# Fitting an antibody Fv to a DUF1462 family protein

An arginine projects from a helix of the target, a DUF1462 family protein from a Chloroflexota bacterium, and meets loops from both chains of an antibody Fv. Around it lies a mostly helical surface of charged and nonpolar side chains.

Target sequence: MVEHTIQISIIEDSRQERCATGCGEDWSSPEAFALAERQIKGRFGDKIQLRYLDLSQVIADDDVVKWKAVIKKKNLPLPLLVINGQPRISGLFDIRQLLDTIEVEIEMGEA

Starting Fv: VH: EVTLKESGPALVKPTQTLTLTCTFSGFSLSNYIIAVGWIRQPPGKALEWLANIGYMDHKRYNPSLKNRLTISKDTSKNQVVLTMTNMDPVDTATYYCARGGISSYDVWGQGTMVTVSS VL: DIQMTQSPSSLSASVGDRVTITCLASEDIADDLAWYQQKPGKAPKLLIYAADRLESGVPSRFSGSGSGTDYTLTISSLQPEDFATYYCQQATPNPVTFGGGTKVEIK

Computed backbone of the complex, before any changes:
């Protein structure tokens, strides 16, 4: 019986300019986020929670405060993909890399 | 620049075992989000997926061919090897290796034609 | 296994025409659909992933649409270099399966 929910956070700063073409996904887009949720559910089921965190937001929950500090200290390029509290991708990525990273995380948990 | 190249025999007799090697450059299978797959195409026909190998030696096989296929990798040589047993004339095809992940293949080798006949 | 049915199997069109190719999955594939172009004697080339995402370097006249089981590749203004065979591919679930292909001939 699997009782654990895998937590995935995509962290961006909406004040940053996007690159012009063909370079990763615009995760601030509700359409892109919905696509990710559909594909994650289709491949991995309902035990995965996906969140989008925008560092430009004024209201800080504990995770926003934490990740601002980590990103600044380590000079991590955004966007940042975090799975169960561990940074997995720093910099541009698209849906393909997101899904691949989740697959590997599940495999590592099973091993 | 990412490249892949298939190598192996052009002619194989029925019942023999085919061994194909994919030699690649510009990426590493030590990168945990990258995999290499094998796809074949009989002359004039559609593409058929065979197998995939990625990080942590995670392997996936086409179920209809699973008992005939073995995929392996040698990360130090940048190589992936496909072995297919008990070859038959219906297995005559161009065999491709390609880089990708679990959803799609973004860079392909040029392919190698394998003919199975007496 | 997911069956991928492409239509038409072949078509002829003139330069400048709008071309539409369809791909029907036997089950919902959650937008996990890719489109490939293959020219004679060459390896396939990835055009579209995730149903409607354009691969880097692919001309914008190519577009993908659809959801669930029904997917479409559109070429908005056919060019001479677009004659090829086009394949759809799904990867959710395993095994990866391809459509039968659509051959596009330019008159």
């Amino acid at each position: 019986m699997v009782e654990h929910t895998i937590q995935i956070s995509i962290i961006e700063d909406s004040r940053q300019e996007r690159c012009a073409t063909g370079c990763g996904e615009d995760w601030s887009s509700p359409e892109a986020f919905a696509l990710a949720e559909r594909q994650i559910k289709g491949r991995f089921g309902d035990k995965i929670q996906l969140r989008y965190l925008d560092l430009s937001q004024v209201i800080a929950d504990d995770d926003v405060v934490k990740w601002k500090a980590v990103i600044k200290k380590k000079n991590l390029p955004l966007p940042l993909l975090v799975i169960n509290g561990q940074p997995r991708i720093s910099g541009l990525f698209d849906i393909r890399q997101l899904l691949d990273t989740i697959e590997v995380e599940i495999e590592m948990g099973e091993a | 620049e990412v490249t892949l190249k298939e190598s192996g025999p052009a002619l194989v007799k029925p019942t023999q075992t085919l061994t194909l090697t994919c030699t690649f450059s510009g990426f590493s299978l030590s990168n945990y989000i990258i995999a290499v797959g094998w796809i074949r195409q009989p002359p004039g026909k559609a593409l058929e997926w065979l197998a995939n190998i990625g990080y942590m030696d995670h392997k996936r096989y086409n179920p209809s061919l699973k008992n005939r296929l073995t995929i392996s990798k040698d990360t130090s040589k940048n190589q992936v090897v496909l072995t297919m047993t008990n070859m038959d004339p219906v297995d005559t095809a161009t065999y491709y290796c390609a880089r990708g992940g679990i959803s799609s293949y973004d860079v392909w080798g040029q392919g190698t034609m394998v003919t199975v006949s007496s | 296994d997911i069956q991928m049915t492409q239509s038409p199997s072949s078509l002829s069109a003139s330069v400048g025409d709008r071309v539409t190719i369809t791909c029907l999955a036997s089950e919902d594939i959650a937008d996990d659909l890719a489109w490939y172009q293959q020219k004679p004697g060459k390896a396939p080339k990835l055009l579209i992933y995730a149903a409607d995402r354009l691969e880097s370097g692919v001309p914008s006249r190519f577009s993908g649409s659809g959801s669930g089981t029904d997917y479409t590749l559109t070429i908005s203004s056919l060019q001479p270099e677009d004659f090829a065979t086009y394949y759809c591919q799904q990867a959710t679930p395993n095994p990866v399966t391809f459509g039968g292909g659509t051959k596009v001939e330019i008159k």

That arginine is target R43. Binder residues are marked VH or VL and numbered sequentially along each chain. Every structure here is predicted, and every effect on binding is judged from computed interface scores rather than measured. Each design makes one substitution in the parent, meaning the best design so far.

## The CDR3 loops

Problem: VH S104, in CDR-H3, only grazes target R96. What does S104R do?

Solution: The modelled interface deteriorates sharply, and the parent stays. The variant cannot be placed reliably on the target, so the cause is uncertain, but a long, positive side chain may crowd and repel R96.

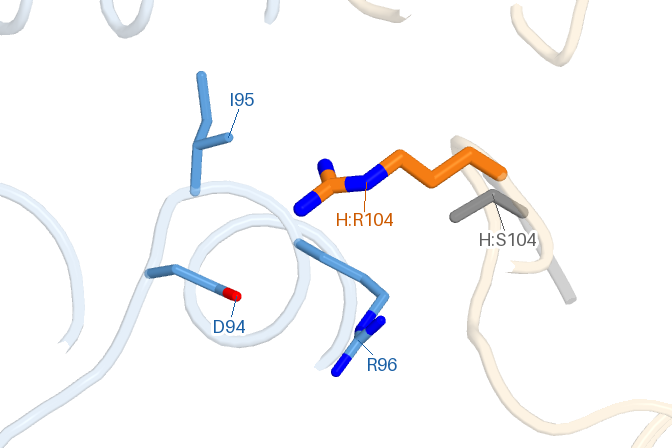
VH S104R near target D94, I95 and R96, with the old side chain gray, the new one orange and target residues blue. Dashes in these pictures mark polar contacts in a single prediction; some don't hold up in repeat predictions, and the text doesn't count them.

Problem: VL A91, in CDR-L3, hydrogen-bonds to target R43 through its backbone. How does A91I fare?

Solution: It is far inferior by the score, and alanine remains. No dependable binding orientation emerges. A backbone bond needs no large side chain, and branched isoleucine may take up space that R43 requires.

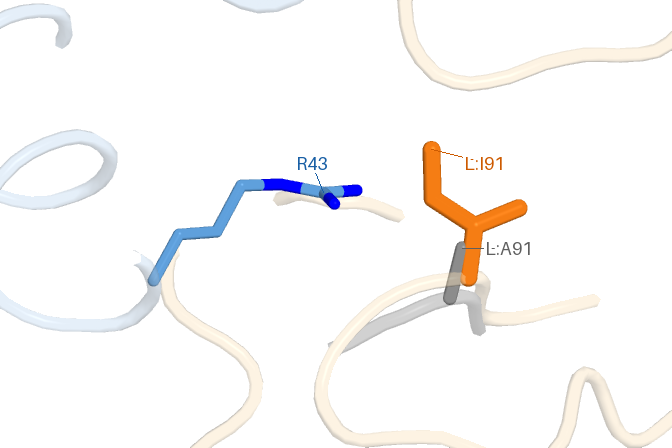
VL A91I, laid onto the parent's pose, beside target R43.

## The CDR1 loops

Problem: VL D31, in CDR-L1, lies against target L35, forms a salt bridge with R38 and has a backbone hydrogen bond to Q39. What follows from D31W?

Solution: The modelled interface deteriorates greatly, so the substitution is dropped. The arrangement of the complex becomes uncertain. Tryptophan cannot replace the charge pair with R38, and its bulk probably fits poorly against this helix.

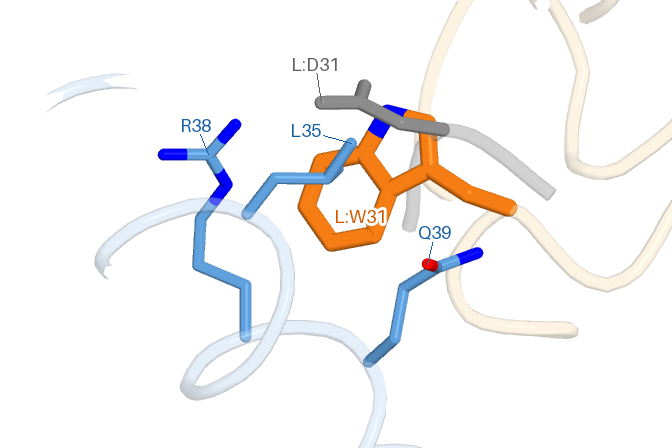
VL D31W with target L35, R38 and Q39.

Problem: VH Y32, in CDR-H1, rests on target T101 and V104. How does Y32I compare?

Solution: This design is inferior by the score, and tyrosine stays. With no trustworthy placement, there are no new contacts to interpret. Isoleucine is nonpolar, but may lack the reach and flat face with which the ring covers this patch.

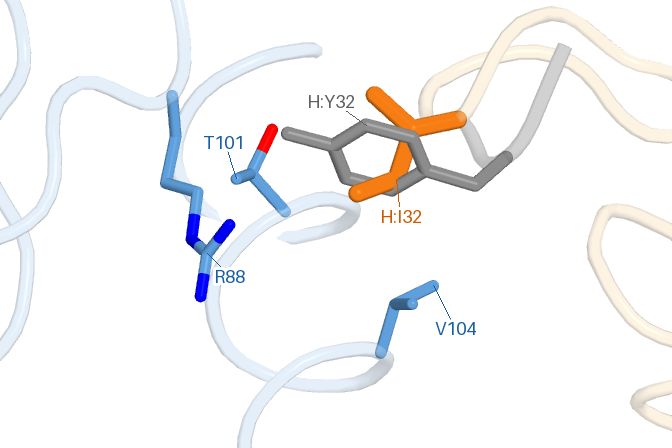
VH Y32I with target R88, T101 and V104.

Problem: VL D31 still pairs with target R38 and contacts L35 and Q39. What happens with D31K?

Solution: The modelled interface deteriorates steeply, and the parent is retained. Again the prediction settles on no reliable complex. Lysine would put a positive charge by R38, and the losses with both lysine and tryptophan suggest that a small acid suits this position.

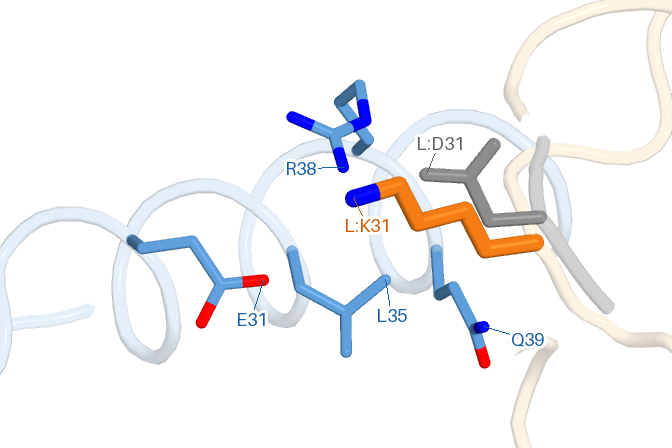
VL D31K, laid onto the parent's pose, with target E31, L35, R38 and Q39.

Problem: Next door, VL A30 makes only faint contact with target R38 and Q39. What does A30Y do?

Solution: The modelled interface improves greatly, and this design becomes the parent. The tyrosine lies against target G42, while VL D31 gains packing against R38. Glycine has no side chain, so it leaves an open stretch of helix surface that a ring can cover. Filling that space probably also steadies the neighbouring aspartate.

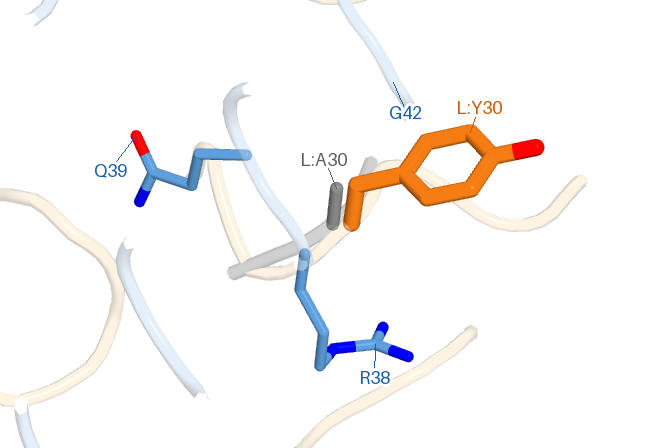
VL A30Y with target R38, Q39 and G42.

## The CDR2 loops and the target's glutamates

Problem: VH H58, in CDR-H2, sits against target E107. What is the effect of H58K?

Solution: The design is superior by the score, and the substitution is carried forward. Lysine keeps the E107 contact and forms a salt bridge with target E110; elsewhere, VH I102 gains contact with target F44. A flexible, dependably positive side chain likely suits this acidic stretch better than a mostly neutral histidine.

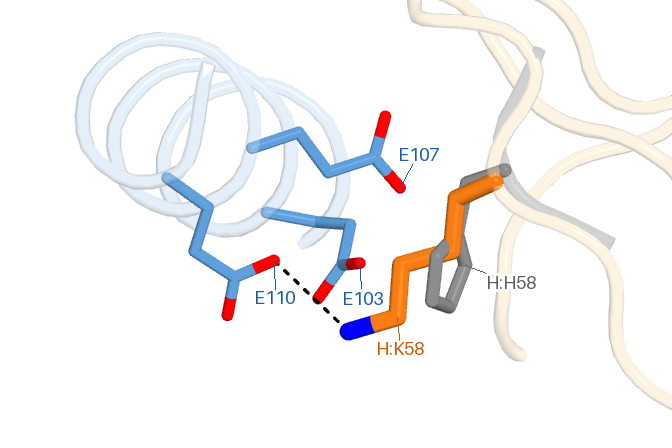
VH H58K with target E103, E107 and E110.

Problem: VL D52, in CDR-L2, lies close to another negative charge, target E31. How does D52L fare?

Solution: The modelled interface is essentially unchanged, so the parent stays. Leucine hardly reaches E31. Any relief from repulsion may be offset by leaving a greasy side chain with little to bury itself against.

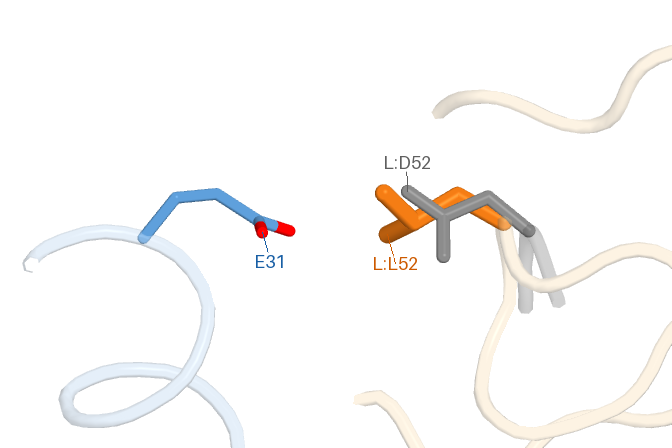
VL D52L beside target E31.

Problem: VL R53, also in CDR-L2, forms salt bridges with target E25 and E31. What comes of R53W?

Solution: The result is far inferior by the score and is set aside. Tryptophan touches target E25, D94 and I95, but both salt bridges vanish. VL D52 is also no longer close to E31. Apparently neither that separation nor the new packing makes up for the lost charge pairing.

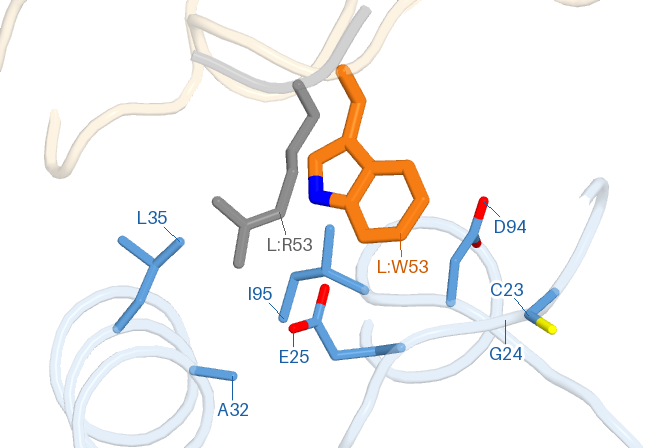
VL R53W with target residues including E25, L35, D94 and I95.

## Around target R96 and CDR-L2

Problem: VH D106, in CDR-H3, just brushes target R96. What does the longer acid of D106E do?

Solution: By the score it is level with the parent, and it is not adopted. Glutamate makes a salt bridge with R96, but the framework residue VL Y49 loses its hydrogen bond to target D94. The gain and the loss plausibly cancel.

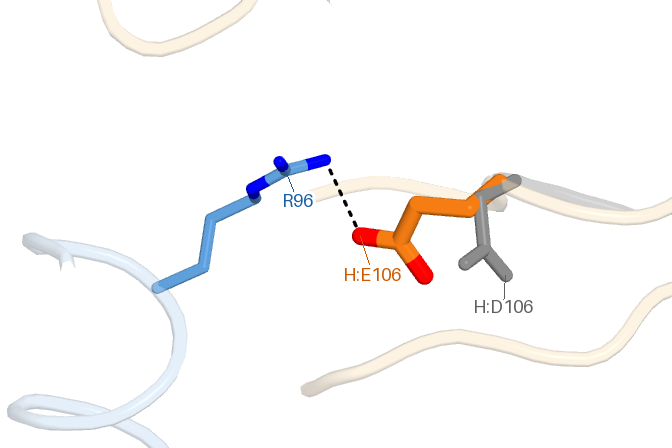
VH D106E beside target R96.

Problem: VL D52 still faces the like charge of target E31. How does D52S compare?

Solution: The modelled interface improves, giving a new parent. Serine only skims target E31 and L35, while VL R53 gains packing against L35. Since leucine also removes the charge and brings no gain, the benefit probably depends on a neutral side chain that is also small and polar, leaving its neighbour room to settle.

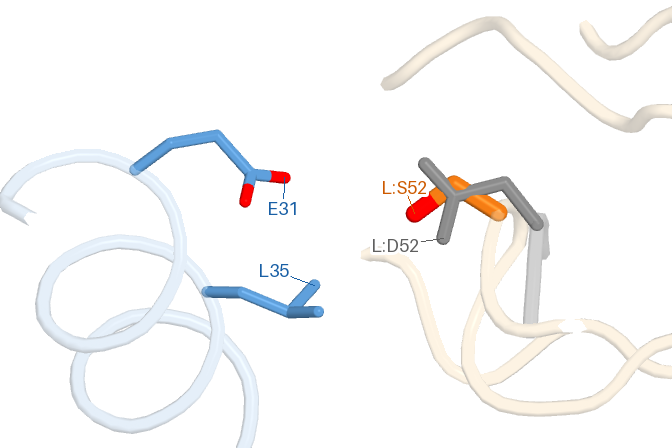
VL D52S with target E31 and L35.

Problem: VL R53 now leans on target L35 as well as pairing with E25 and E31. What happens with R53T?

Solution: The modelled interface deteriorates severely, and arginine stays. Threonine holds no consistent contact with the target. VL T92 gains packing with target R43, but packing is lost between VL D31 and target R38, and between VL Y49 and target I95. Taken with the tryptophan result, this suggests a need for both length and positive charge.

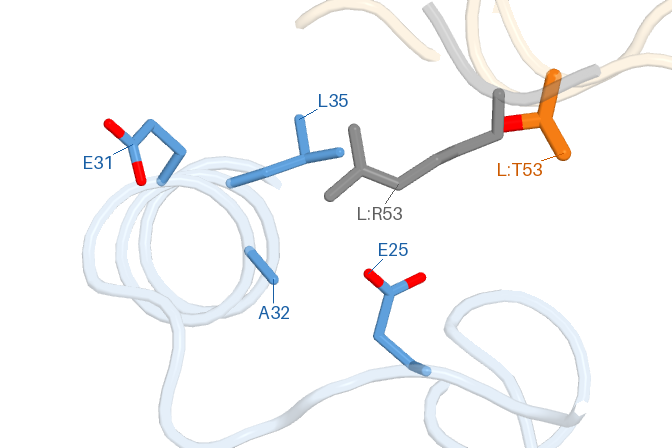
VL R53T with target E25, E31, A32 and L35.

Problem: VL E55, in CDR-L2, forms a salt bridge with target R96. What does E55Y do?

Solution: It is inferior by the score, leaving the parent in place. Tyrosine lies against R96, which now pairs with VH D106, and VH Y32 gains contact with target T101. However, the hydrogen bond from VL Y49 to target D94 disappears along with the original salt bridge. The rearranged contacts seem a poor trade for that polar network.

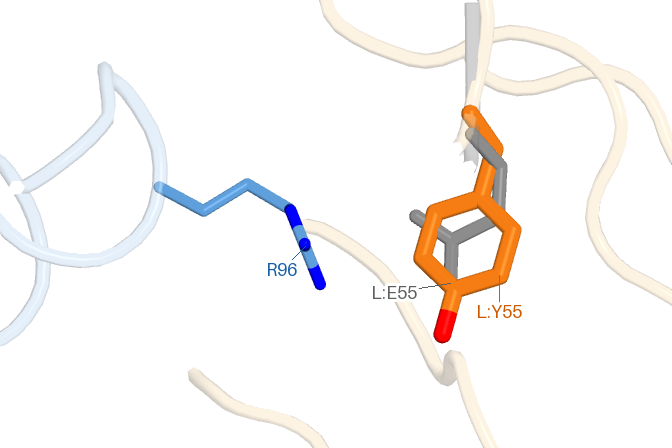
VL E55Y beside target R96.

## Packing along the target's helices

Problem: VH I102, in CDR-H3, nestles among target R43, F44, L99 and E103, with backbone hydrogen bonds to R43 and D100. What follows from I102Q?

Solution: The modelled interface deteriorates, and isoleucine is kept. Glutamine retains only the backbone bond to D100. Target R43 also loses its bonds to VL D32 and A91, and VH M56 leaves target E107. New contacts from VH I33 to target Q97 and from VH K58 to E107 do not compensate. Isoleucine likely acts as a nonpolar anchor between the helices, helping to hold R43 where VL can meet it.

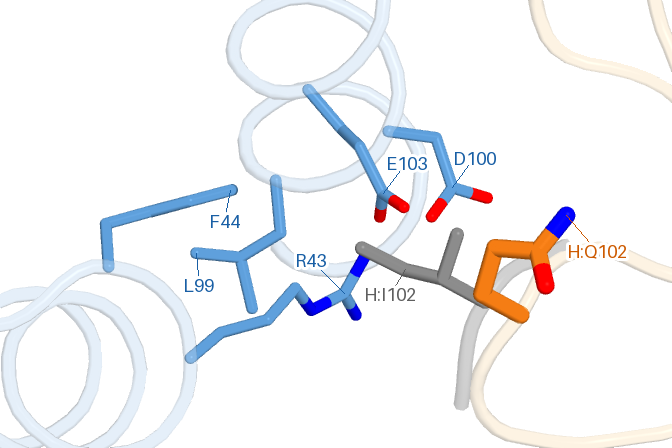
VH I102Q with target R43, F44, L99, D100 and E103.

Problem: VL Y30 covers target G42. How does Y30F, which removes the hydroxyl, fare?

Solution: The modelled interface holds steady, and the parent keeps its tyrosine. Phenylalanine covers G42 too, suggesting that the ring supplies the benefit and the hydroxyl adds little.

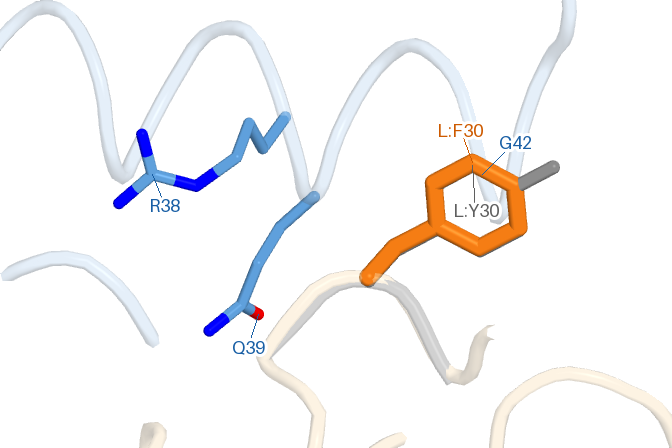
VL Y30F with target R38, Q39 and G42.

Problem: VH M56, in CDR-H2, lies across target E107 and M108. What is the effect of M56K?

Solution: This design is inferior by the score, so methionine remains. Lysine makes only glancing contact with M108 and forms no salt bridge with E107. Despite the nearby acid, the position appears to favor nonpolar packing.

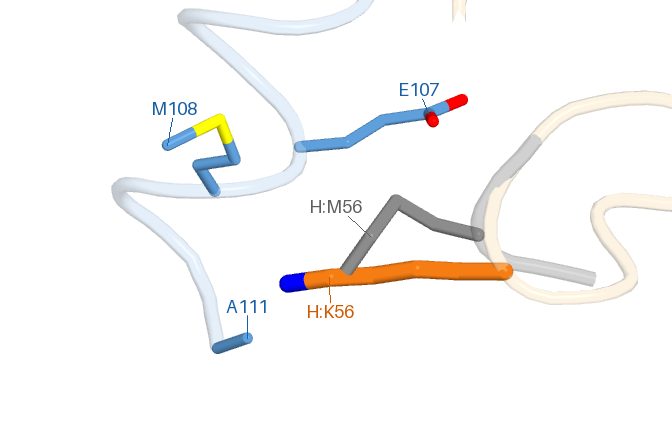
VH M56K with target E107, M108 and A111.

## The whole interface

The best design combines VL A30Y, VH H58K and VL D52S. It is far superior to the start by the score, and its interface is predicted with confidence. In this model, VH K58 pairs with target E103 rather than E110, so its exact partner is uncertain.

Best Fv: VH: EVTLKESGPALVKPTQTLTLTCTFSGFSLSNYIIAVGWIRQPPGKALEWLANIGYMDKKRYNPSLKNRLTISKDTSKNQVVLTMTNMDPVDTATYYCARGGISSYDVWGQGTMVTVSS VL: DIQMTQSPSSLSASVGDRVTITCLASEDIYDDLAWYQQKPGKAPKLLIYAASRLESGVPSRFSGSGSGTDYTLTISSLQPEDFATYYCQQATPNPVTFGGGTKVEIK

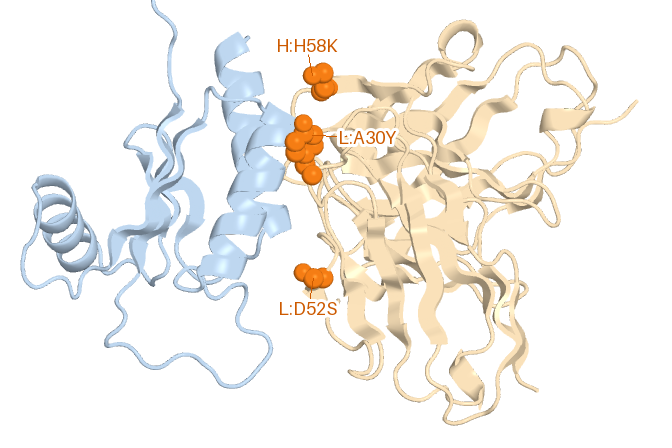
The whole final complex, with the target pale blue, the binder pale orange and the side chains that differ from the start as orange spheres.

At the centre of this site, the predictions favor a nonpolar anchor at VH I102, against target F44 and L99, with target R43 held by VL D32 and the backbone of a small VL A91. Along the helices, they favor an aromatic ring at VL 30 over target G42, tyrosine at VH 32 on target V104, and methionine at VH 56 against target M108.

Around this packing, predicted binding benefits from complementary charges: acids at VL 31 and 55 for target R38 and R96, arginine at VL 53 for target E25 and E31, and lysine at VH 58 beside the untested VH R60 for target E103 and E107. VL 52 does best small, polar and neutral. The predictions disfavor a large positive residue at VH 104, added bulk at VL 91, polar replacements for the nonpolar contacts, and exchanging an established salt bridge for an aromatic ring.